# Designing a minibinder against thioredoxin domain-containing protein 17

This site on thioredoxin domain-containing protein 17 poses a problem of mixed chemistry. Tryptophans and valines, which offer nonpolar surface, lie among arginines, aspartates and a lysine. A binder must cover the former without depriving the latter of water or polar partners.

Target sequence: MVIEHNVKGYDEFKTLVGELEQSEKPIFVLFSGGKDENGESWCPYCVTAEPVVHDALSKAPENAHFIHVDVGERSYWKDVNNPFRKDPKTHLVWVPTLLRWNTQKRVDSDRCSKKDLVEMVFEDDE

Starting binder, a helical design of 82 residues: SPPEEEDEDIDEEELEILLYMLAQYLLEQSERFGQPISEAEIARYARQFLEQFGINDPDRIAYYTQRLIRLVREAQAQHQHQ

Here is the predicted structure of the unmutated complex.
């Protein structure tokens, strides 16, 4: 019951998330490494994480937004000036990173393949 | 085999900047959750981080892992004196 979005690159992501913030619905974001023309991702941890995260969407609040962000190619990711790294709201160190936008809830790297940890990101506070 | 790019290795100066950022991130997570980060966890993060930049040589991983451990400990010391 989440509303799924797919964007590529920082500018598309910032435009979309800025629009979605107006709705007051929770926004969850998975930042993932890109795939080449053969569908091969440069990010093996992302490949492993994507099905785990997608299966966990059933734990998210009704009508929440889920944004899958393709951060681009490895060469772009290597750039220290990468805006995903410099933006204080994303402050990415790794892909994959799963976070709840405008909160402190995030998991990263191989932890995005741990079902219980991923579900904790989607679940409301008790 | 993984695709090869013309500039496969990251510049050493850029890598130092990224390692510094990683050290600050790890300290922030440790403080946020109230748990000290062990050297084993630092080493695990170092390996995963370096692999993202195509660094898979064990000697380079070991070298940068030791640098990361040192950076985290230095950041911990500075943070505790503020």
């Amino acid at each position: 019951m989440v509303i799924e979005h797919n964007v590529k690159g920082y500018d598309e992501f910032k435009t979309l998330v800025g629009e979605l913030e107006q709705s007051e619905k929770p926004i969850f974001v998975l930042f993932s490494g890109g795939k080449d023309e053969n569908g091969e991702s440069w990010c093996p941890y992302c490949v492993t994480a994507e099905p785990v995260v997608h299966d966990a969407l059933s734990k998210a609040p009704e009508n929440a937004h889920f944004i899958h962000v393709d951060v681009g190619e490895r060469s772009y990711w290597k750039d220290v000036n990468n805006p995903f790294r410099k933006d204080p709201k994303t402050h990415l160190v790794w892909v994959p990173t799963l976070l709840r936008w405008n909160t402190q809830k995030r998991v990263d790297s191989d932890r995005c393949s741990k079902k219980d940890l991923v579900e904790m990101v989607f679940e409301d506070d008790e | 085999s993984p695709p090869e790019e013309e500039d496969e290795d990251i510049d050493e100066e850029e890598l130092e900047i990224l390692l510094y950022m990683l050290a600050q991130y790890l300290l922030e997570q440790s403080e946020r959750f109230g748990q000290p980060i062990s050297e084993a966890e630092i080493a695990r993060y170092a390996r995963q981080f370096l692999e993202q930049f195509g660094i898979n040589d064990p000697d380079r991983i070991a070298y940068y892992t030791q640098r990361l451990i040192r950076l985290v400990r230095e950041a911990q010391a500075q943070h505790q004196h503020q």

All structures here, and all gains, losses and ties, are computed rather than measured. Each variant is built on and compared with the reference, the best design so far.

## The rim of the interface and binder helix 2

Problem: Would the R32I+F53L+Y64F variant hurt the binder's grip on the target?

Solution: No, predicted binding holds steady. Binder Arg32, on helix 1, hydrogen-bonds to the backbone of target Gln104, while isoleucine finds no lasting partner. Leu53, on helix 2, rests against target Lys78 as phenylalanine does and adds a backbone hydrogen bond. Position 64, on helix 3, stays clear of the target.

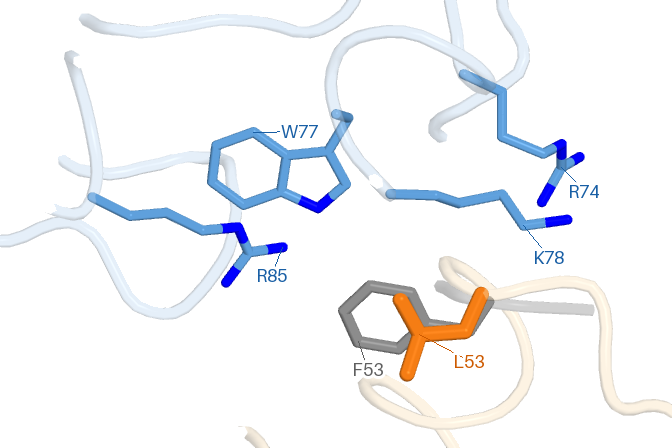
F53L beside target Arg74, Trp77, Lys78 and Arg85, with the old side chain gray, the new one orange and target residues blue. In every panel, a dashed line is a polar contact in that particular model; the description keeps to bonds found in a majority of the models.

Problem: What consequence does P3F+R44V+Y45E have for binding?

Solution: Essentially none is predicted. On helix 2, Val44 gives up the salt bridge to target Asp110. Glu45 trades tyrosine's packing on target Trp94 and hydrogen bond to Arg111 for a salt bridge with that arginine, which may compensate. Binder loop position 3 makes no steady contact.

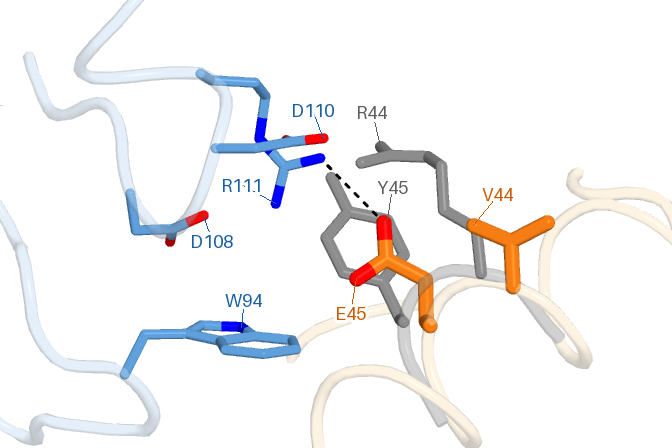
Y45E and R44V with target Trp94, Asp108, Asp110 and Arg111.

Problem: If the binder carried R32N+R44H, would it bind more strongly?

Solution: No, modelled binding stays about the same. Asn32 lets go of target Gln104, and His44 reduces the salt bridge with target Asp110 to a hydrogen bond. Neither binder arginine seems essential.

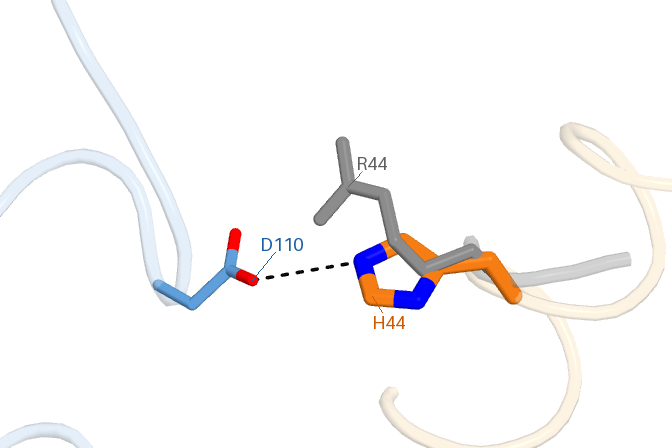
R44H with target Asp110.

Problem: Would M21R+Q52N weaken the binder's hold?

Solution: No, the hold is expected to stay level. On helix 2, the shorter Asn52 keeps a backbone hydrogen bond to target Arg74 but loses glutamine's bonds to Trp77 and the Val95 backbone. On helix 1, Arg21 reaches the backbone of target Val80, where methionine has no steady contact, perhaps offsetting the loss.

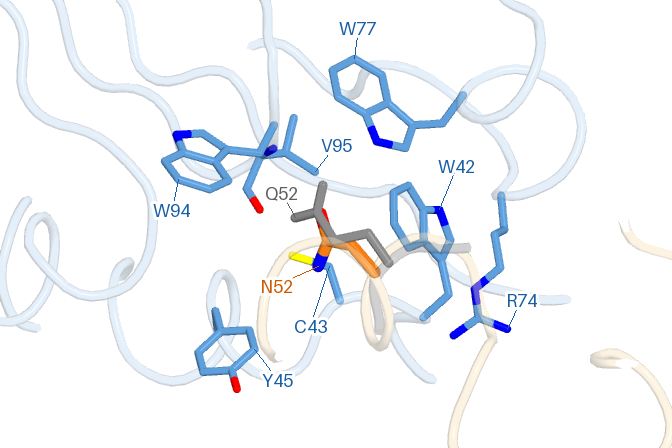
Q52N among target Trp42, Arg74, Trp77, Trp94 and Val95.

## Around target Trp94

Problem: What does D9G+L22A do to binding?

Solution: Predicted binding becomes stronger, and this variant becomes the reference. Binder Leu22 lies against target Trp94, whereas alanine only grazes it and Val93. Binder Tyr25 and Leu26 now pack on Trp94, so the smaller side chain may let helix 1 settle around the ring. Gly9 also removes a faint loop contact with target Lys78, and the two replacements cannot be judged separately.

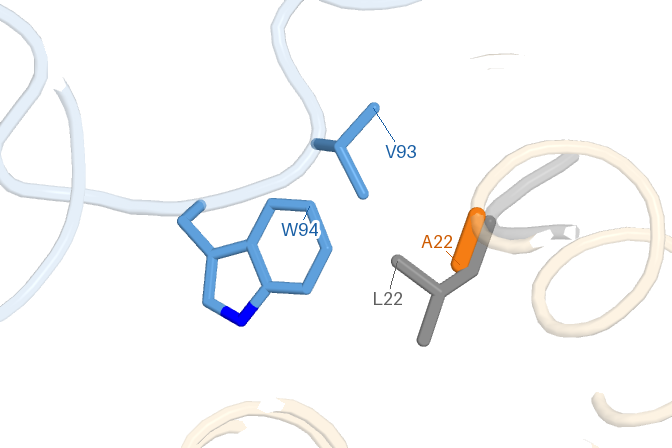
L22A with target Val93 and Trp94.

Problem: Would Q29R+Y45F+E51V strengthen binding?

Solution: No, the computed result is about even. Binder Phe45 still packs on target Trp94 but lacks the hydroxyl for bonding to Asp108 and Arg111. Arg29, on helix 1, forms a salt bridge with target Asp108, though close to the like-charged Arg111. Binder Val51 exchanges a backbone bond to target Arg74 for packing on the target's Pro44 and Tyr45. These changes may cancel.

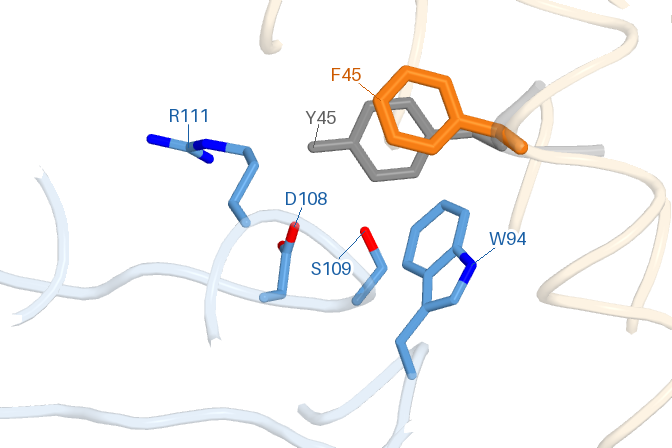
Y45F with target Trp94, Asp108, Ser109 and Arg111.

## Binder helix 1 beside target Val80 and Gln104

Problem: Would the L18I+R32W variant loosen the binder's grip?

Solution: Yes, it is predicted to weaken binding. No reliable bound arrangement emerges, so the new contacts are unknown. In the reference, Leu18 packs on target Val80 and Arg85, and Arg32 meets target Gln104. Isoleucine branches nearer the backbone and may fit less well, but the bulky tryptophan could also be responsible.

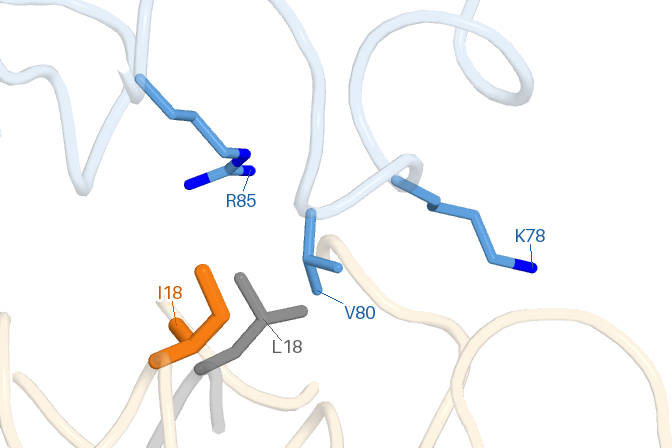
L18I with target Lys78, Val80 and Arg85.

Problem: How does L18F+R32L+E51I affect binding?

Solution: Modelled binding becomes weaker, and the binder's placement is again uncertain. Other replacements at binder positions 32 and 51 have been tolerated, which casts suspicion on Phe18. Its rigid ring may not suit the space by target Val80 and Arg85, though it is not tested alone.

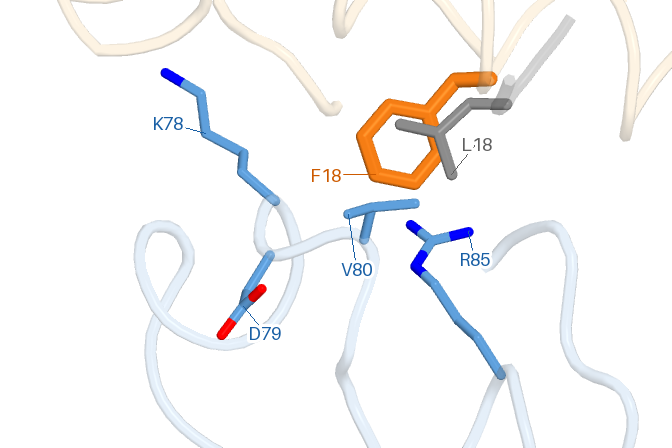
L18F with target Lys78, Asp79, Val80 and Arg85.

## The face of binder helix 2

Problem: If the binder carried R44A+Y45W+E51R, would its binding get stronger?

Solution: No, it is predicted to weaken sharply, with no trustworthy model of the complex. Alanine cannot keep the salt bridge to target Asp110, and Arg51 brings positive charge to a position near target Arg74. Tryptophan may be too large where binder Tyr45 fits among target Trp94, Asp108, Ser109 and Arg111.

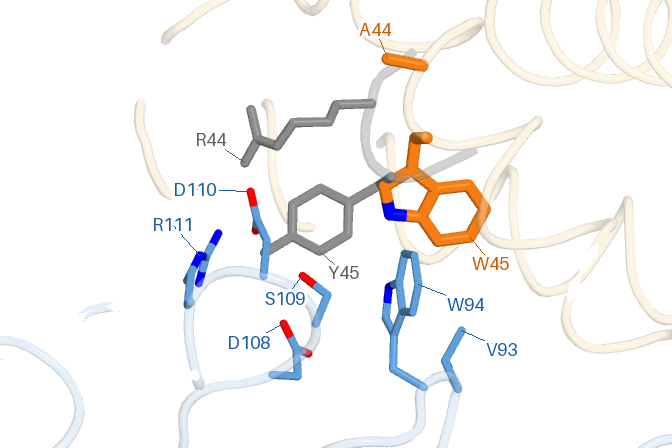
Y45W and R44A with target Trp94, Asp108, Asp110 and Arg111.

Problem: Would E14Q+E41Y+F49Y hurt the binder's hold?

Solution: Yes, expected binding falls, and the binder finds no dependable position. In the reference, Glu14 touches target Val80, Glu41 brushes Arg111, and Phe49 covers Val93 and Trp94. Burying a hydroxyl on that nonpolar patch could be costly, as could removing negative charges near a site rich in arginine.

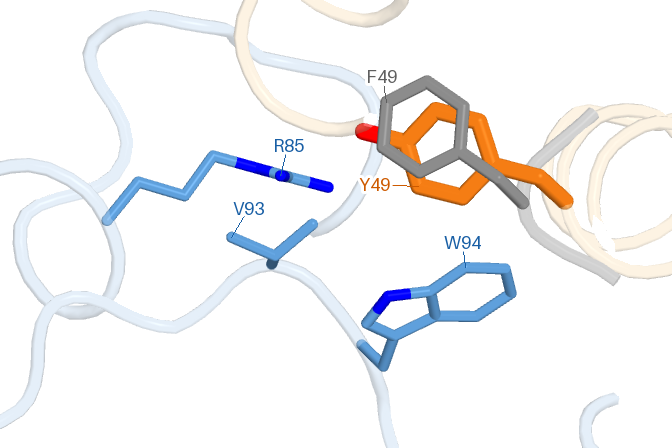
F49Y with target Arg85, Val93 and Trp94.

Problem: What consequence does Y45W+Q48K+Q52R have?

Solution: Predicted binding becomes much weaker, and how the variant would sit is unresolved. Binder Gln48 hydrogen-bonds to target Ser109 and Asp110, and Gln52 to target Trp77 and the Val95 backbone. Lysine and arginine are longer and cannot accept hydrogen bonds as an amide does. Tryptophan at binder position 45 is again a suspect.

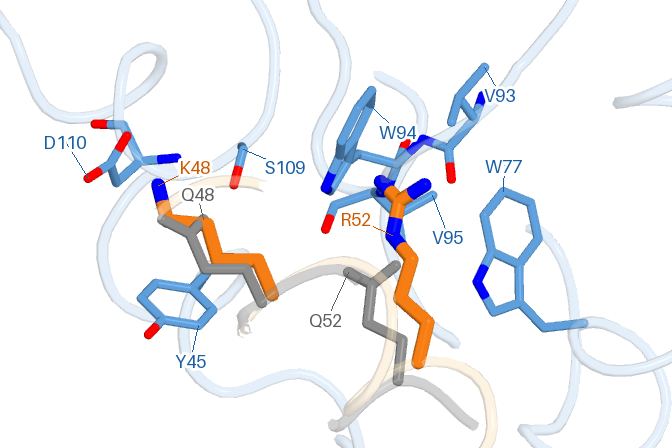
Q52R and Q48K, with the variant laid onto the earlier design's pose, near target Tyr45, Trp77, Val95, Ser109 and Asp110.

Problem: If the binder carried Y45R alone, would it bind more tightly?

Solution: Yes, predicted binding gets much stronger, and this variant is the new reference. Arginine still packs on target Trp94 and turns tyrosine's hydrogen bond with Asp108 into a salt bridge. Binder Gln52 also gains contact with target Trp77 and the Val93 backbone. A long side chain with a flat, charged tip can serve both an aromatic ring and a carboxylate, which apparently outweighs repulsion from the nearby target Arg111.

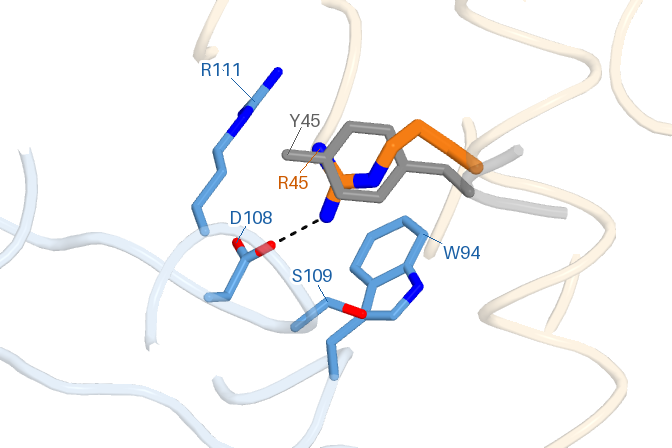
Y45R with target Trp94, Asp108, Ser109 and Arg111.

## Binder helices 1 and 2 and their adjoining loops

Problem: Would the E8V+Y25L+F53Q variant harm binding?

Solution: Yes, modelled binding drops steeply. Binder Leu25 keeps target Val93 and Trp94 but loses tyrosine's packing on His91 and hydrogen bond to Asp108. Gln53 abandons packing on target Trp77 and Lys78 for a hydrogen bond to Arg85. Val8 loses the loop's backbone bond to target Lys78, although earlier variants shed that without harm, so positions 25 and 53 are likelier causes.

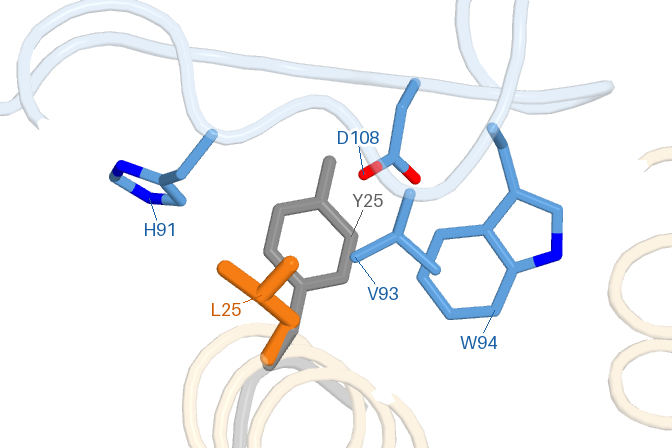
Y25L, with the old binder laid onto the new pose, near target His91, Val93, Trp94 and Asp108.

Problem: What follows for binding from G9L+R44M+E51Q?

Solution: Little change is predicted. Binder Leu9 gains a backbone hydrogen bond to target Lys78, and Gln51 moves from marginal contacts to packing on target Pro44. Met44 only skims target Asp110, again suggesting that the salt bridge there is dispensable.

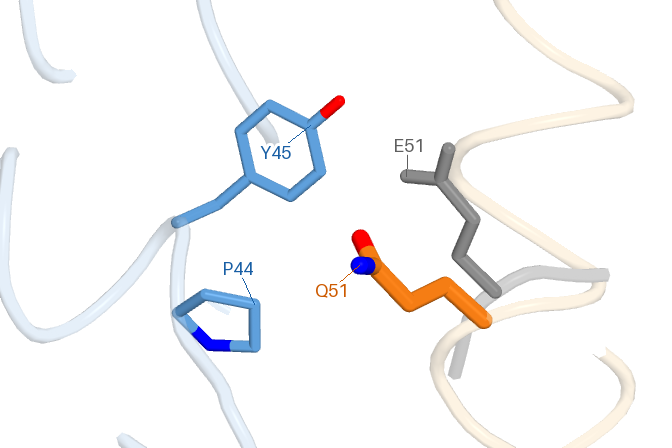
E51Q with target Pro44 and Tyr45.

Problem: Would I17A make binding stronger?

Solution: No, computed binding is about the same. Alanine on helix 1 retains little of isoleucine's contact with target Val80, and binder Glu14 also slips off it. Binder Met21 packs there instead, which may cover the loss.

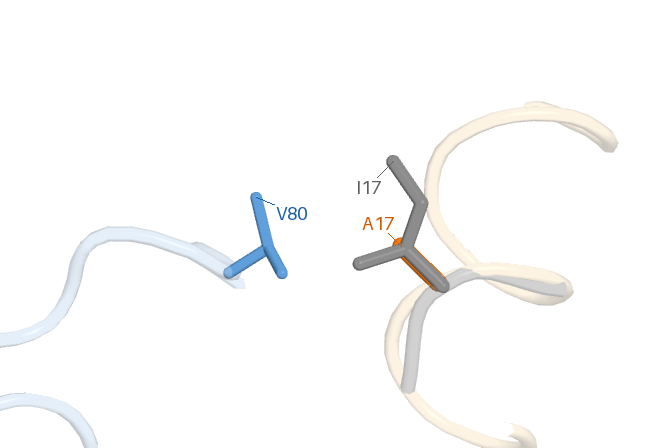
I17A with target Val80.

Problem: Would F49L+F53L hurt the binder's grip?

Solution: No, the grip is expected to hold. Binder Leu49 keeps target Trp94 but loses Val93, while Leu53 keeps target Lys78 but loses Trp77. Binder Tyr25 gains packing on target Arg106 and Asp108. Nonpolar bulk seems sufficient at both positions, even without a ring.

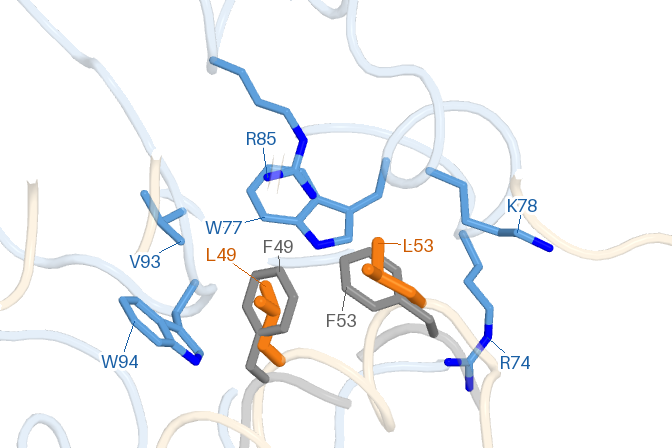
F53L and F49L with target Trp77, Lys78, Val93 and Trp94.

Problem: What does L18N+R45N+Q52N mean for binding?

Solution: Predicted binding becomes far weaker, and no convincing complex forms. Asparagine offers neither Leu18's nonpolar surface for target Val80 nor Arg45's charge for target Asp108. Q52N was tolerated earlier alongside M21R, so the other two replacements are the stronger suspects.

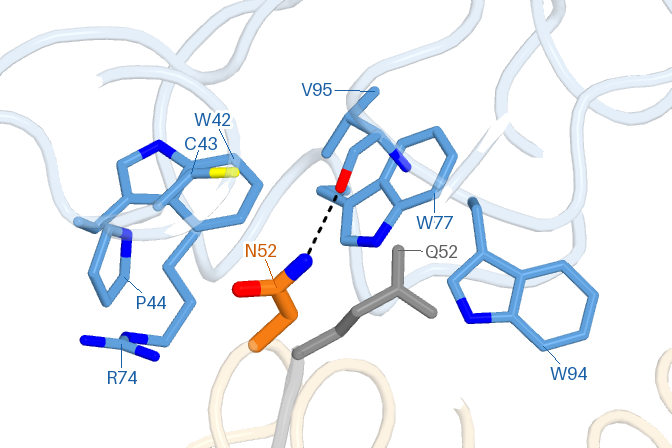
Q52N among target Trp42, Arg74, Trp77, Trp94 and Val95.

Problem: If the binder carried R32I+F53L+G54D, would its binding get stronger?

Solution: Yes, modelled binding improves, and this variant becomes the reference. Ile32 packs on target Gln104 without arginine's hydrogen bond, and Leu53 keeps target Lys78 while losing Trp77. In the loop after helix 2, Asp54 rests against target Arg74, which glycine scarcely reaches. Their opposite charges may help, though no salt bridge appears. R32I and F53L were part of a neutral variant of the starting binder, which hints at Asp54 without isolating it.

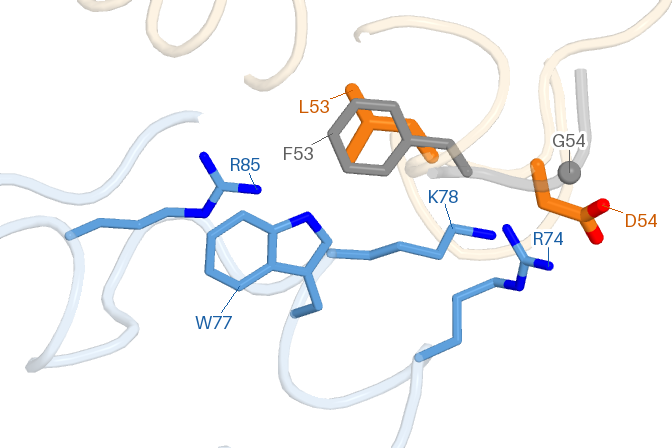
F53L and G54D with target Arg74, Trp77, Lys78 and Arg85.

Problem: Would D7P+L18H+A62E weaken the binder's hold?

Solution: Yes, predicted binding declines. Binder His18 keeps the packing on target Val80 and Arg85 and adds hydrogen bonds to Arg85 and the Lys78 backbone, so the contacts do not explain the decline. Burying a polar ring may cost more than those bonds return. Binder Pro7 and Glu62 make no steady target contact but could affect the fold.

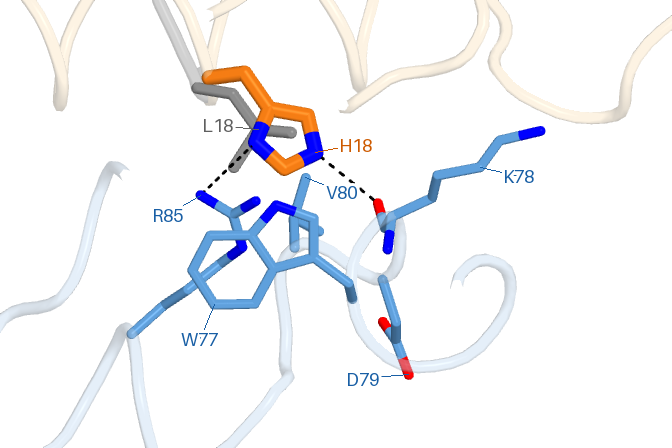
L18H with target Lys78, Val80 and Arg85.

## What the target wants from a binder

The best design carries D9G+L22A+R32I+Y45R+F53L+G54D. It is predicted to bind far better than the starting binder, with a confidently modelled interface.

Its sequence: SPPEEEDEGIDEEELEILLYMAAQYLLEQSEIFGQPISEAEIARRARQFLEQLDINDPDRIAYYTQRLIRLVREAQAQHQHQ

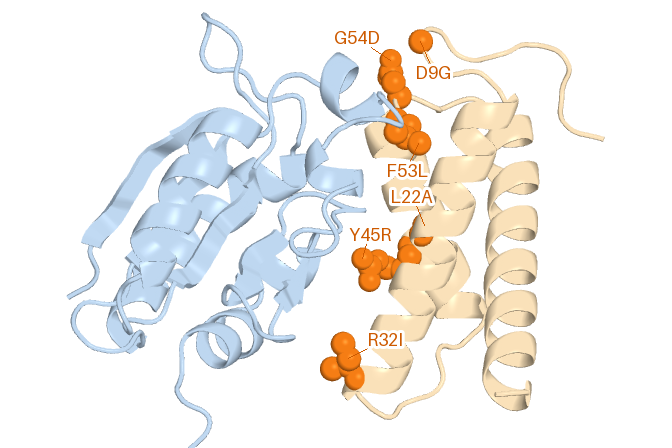
The whole final complex, with the target pale blue, the binder pale orange and side chains that differ from the start shown as orange spheres.

The predictions favor a binder that surrounds target Trp94. The clearest preference is arginine at binder position 45, lying on that ring and pairing with target Asp108. Around it, they favor a small residue at 22, tyrosine at 25, leucine at 26, and phenylalanine or leucine at 49, though this evidence comes from contacts and combined replacements.

Further out, the favored binder keeps Leu18 against target Val80 and Arg85, glutamines at 48 and 52 for hydrogen bonding, a nonpolar residue at 53 against target Lys78, and probably aspartate at 54 beside target Arg74. Binder positions 17, 32, 44 and 51 each tolerate some variation.

The predictions discourage replacing binder Leu18, since every variant that does so fares worse. Tryptophan or asparagine at 45, leucine at 25, polar groups at 49 or 53, and long positive side chains at 48 and 52 also merit caution, although each appears only alongside other replacements.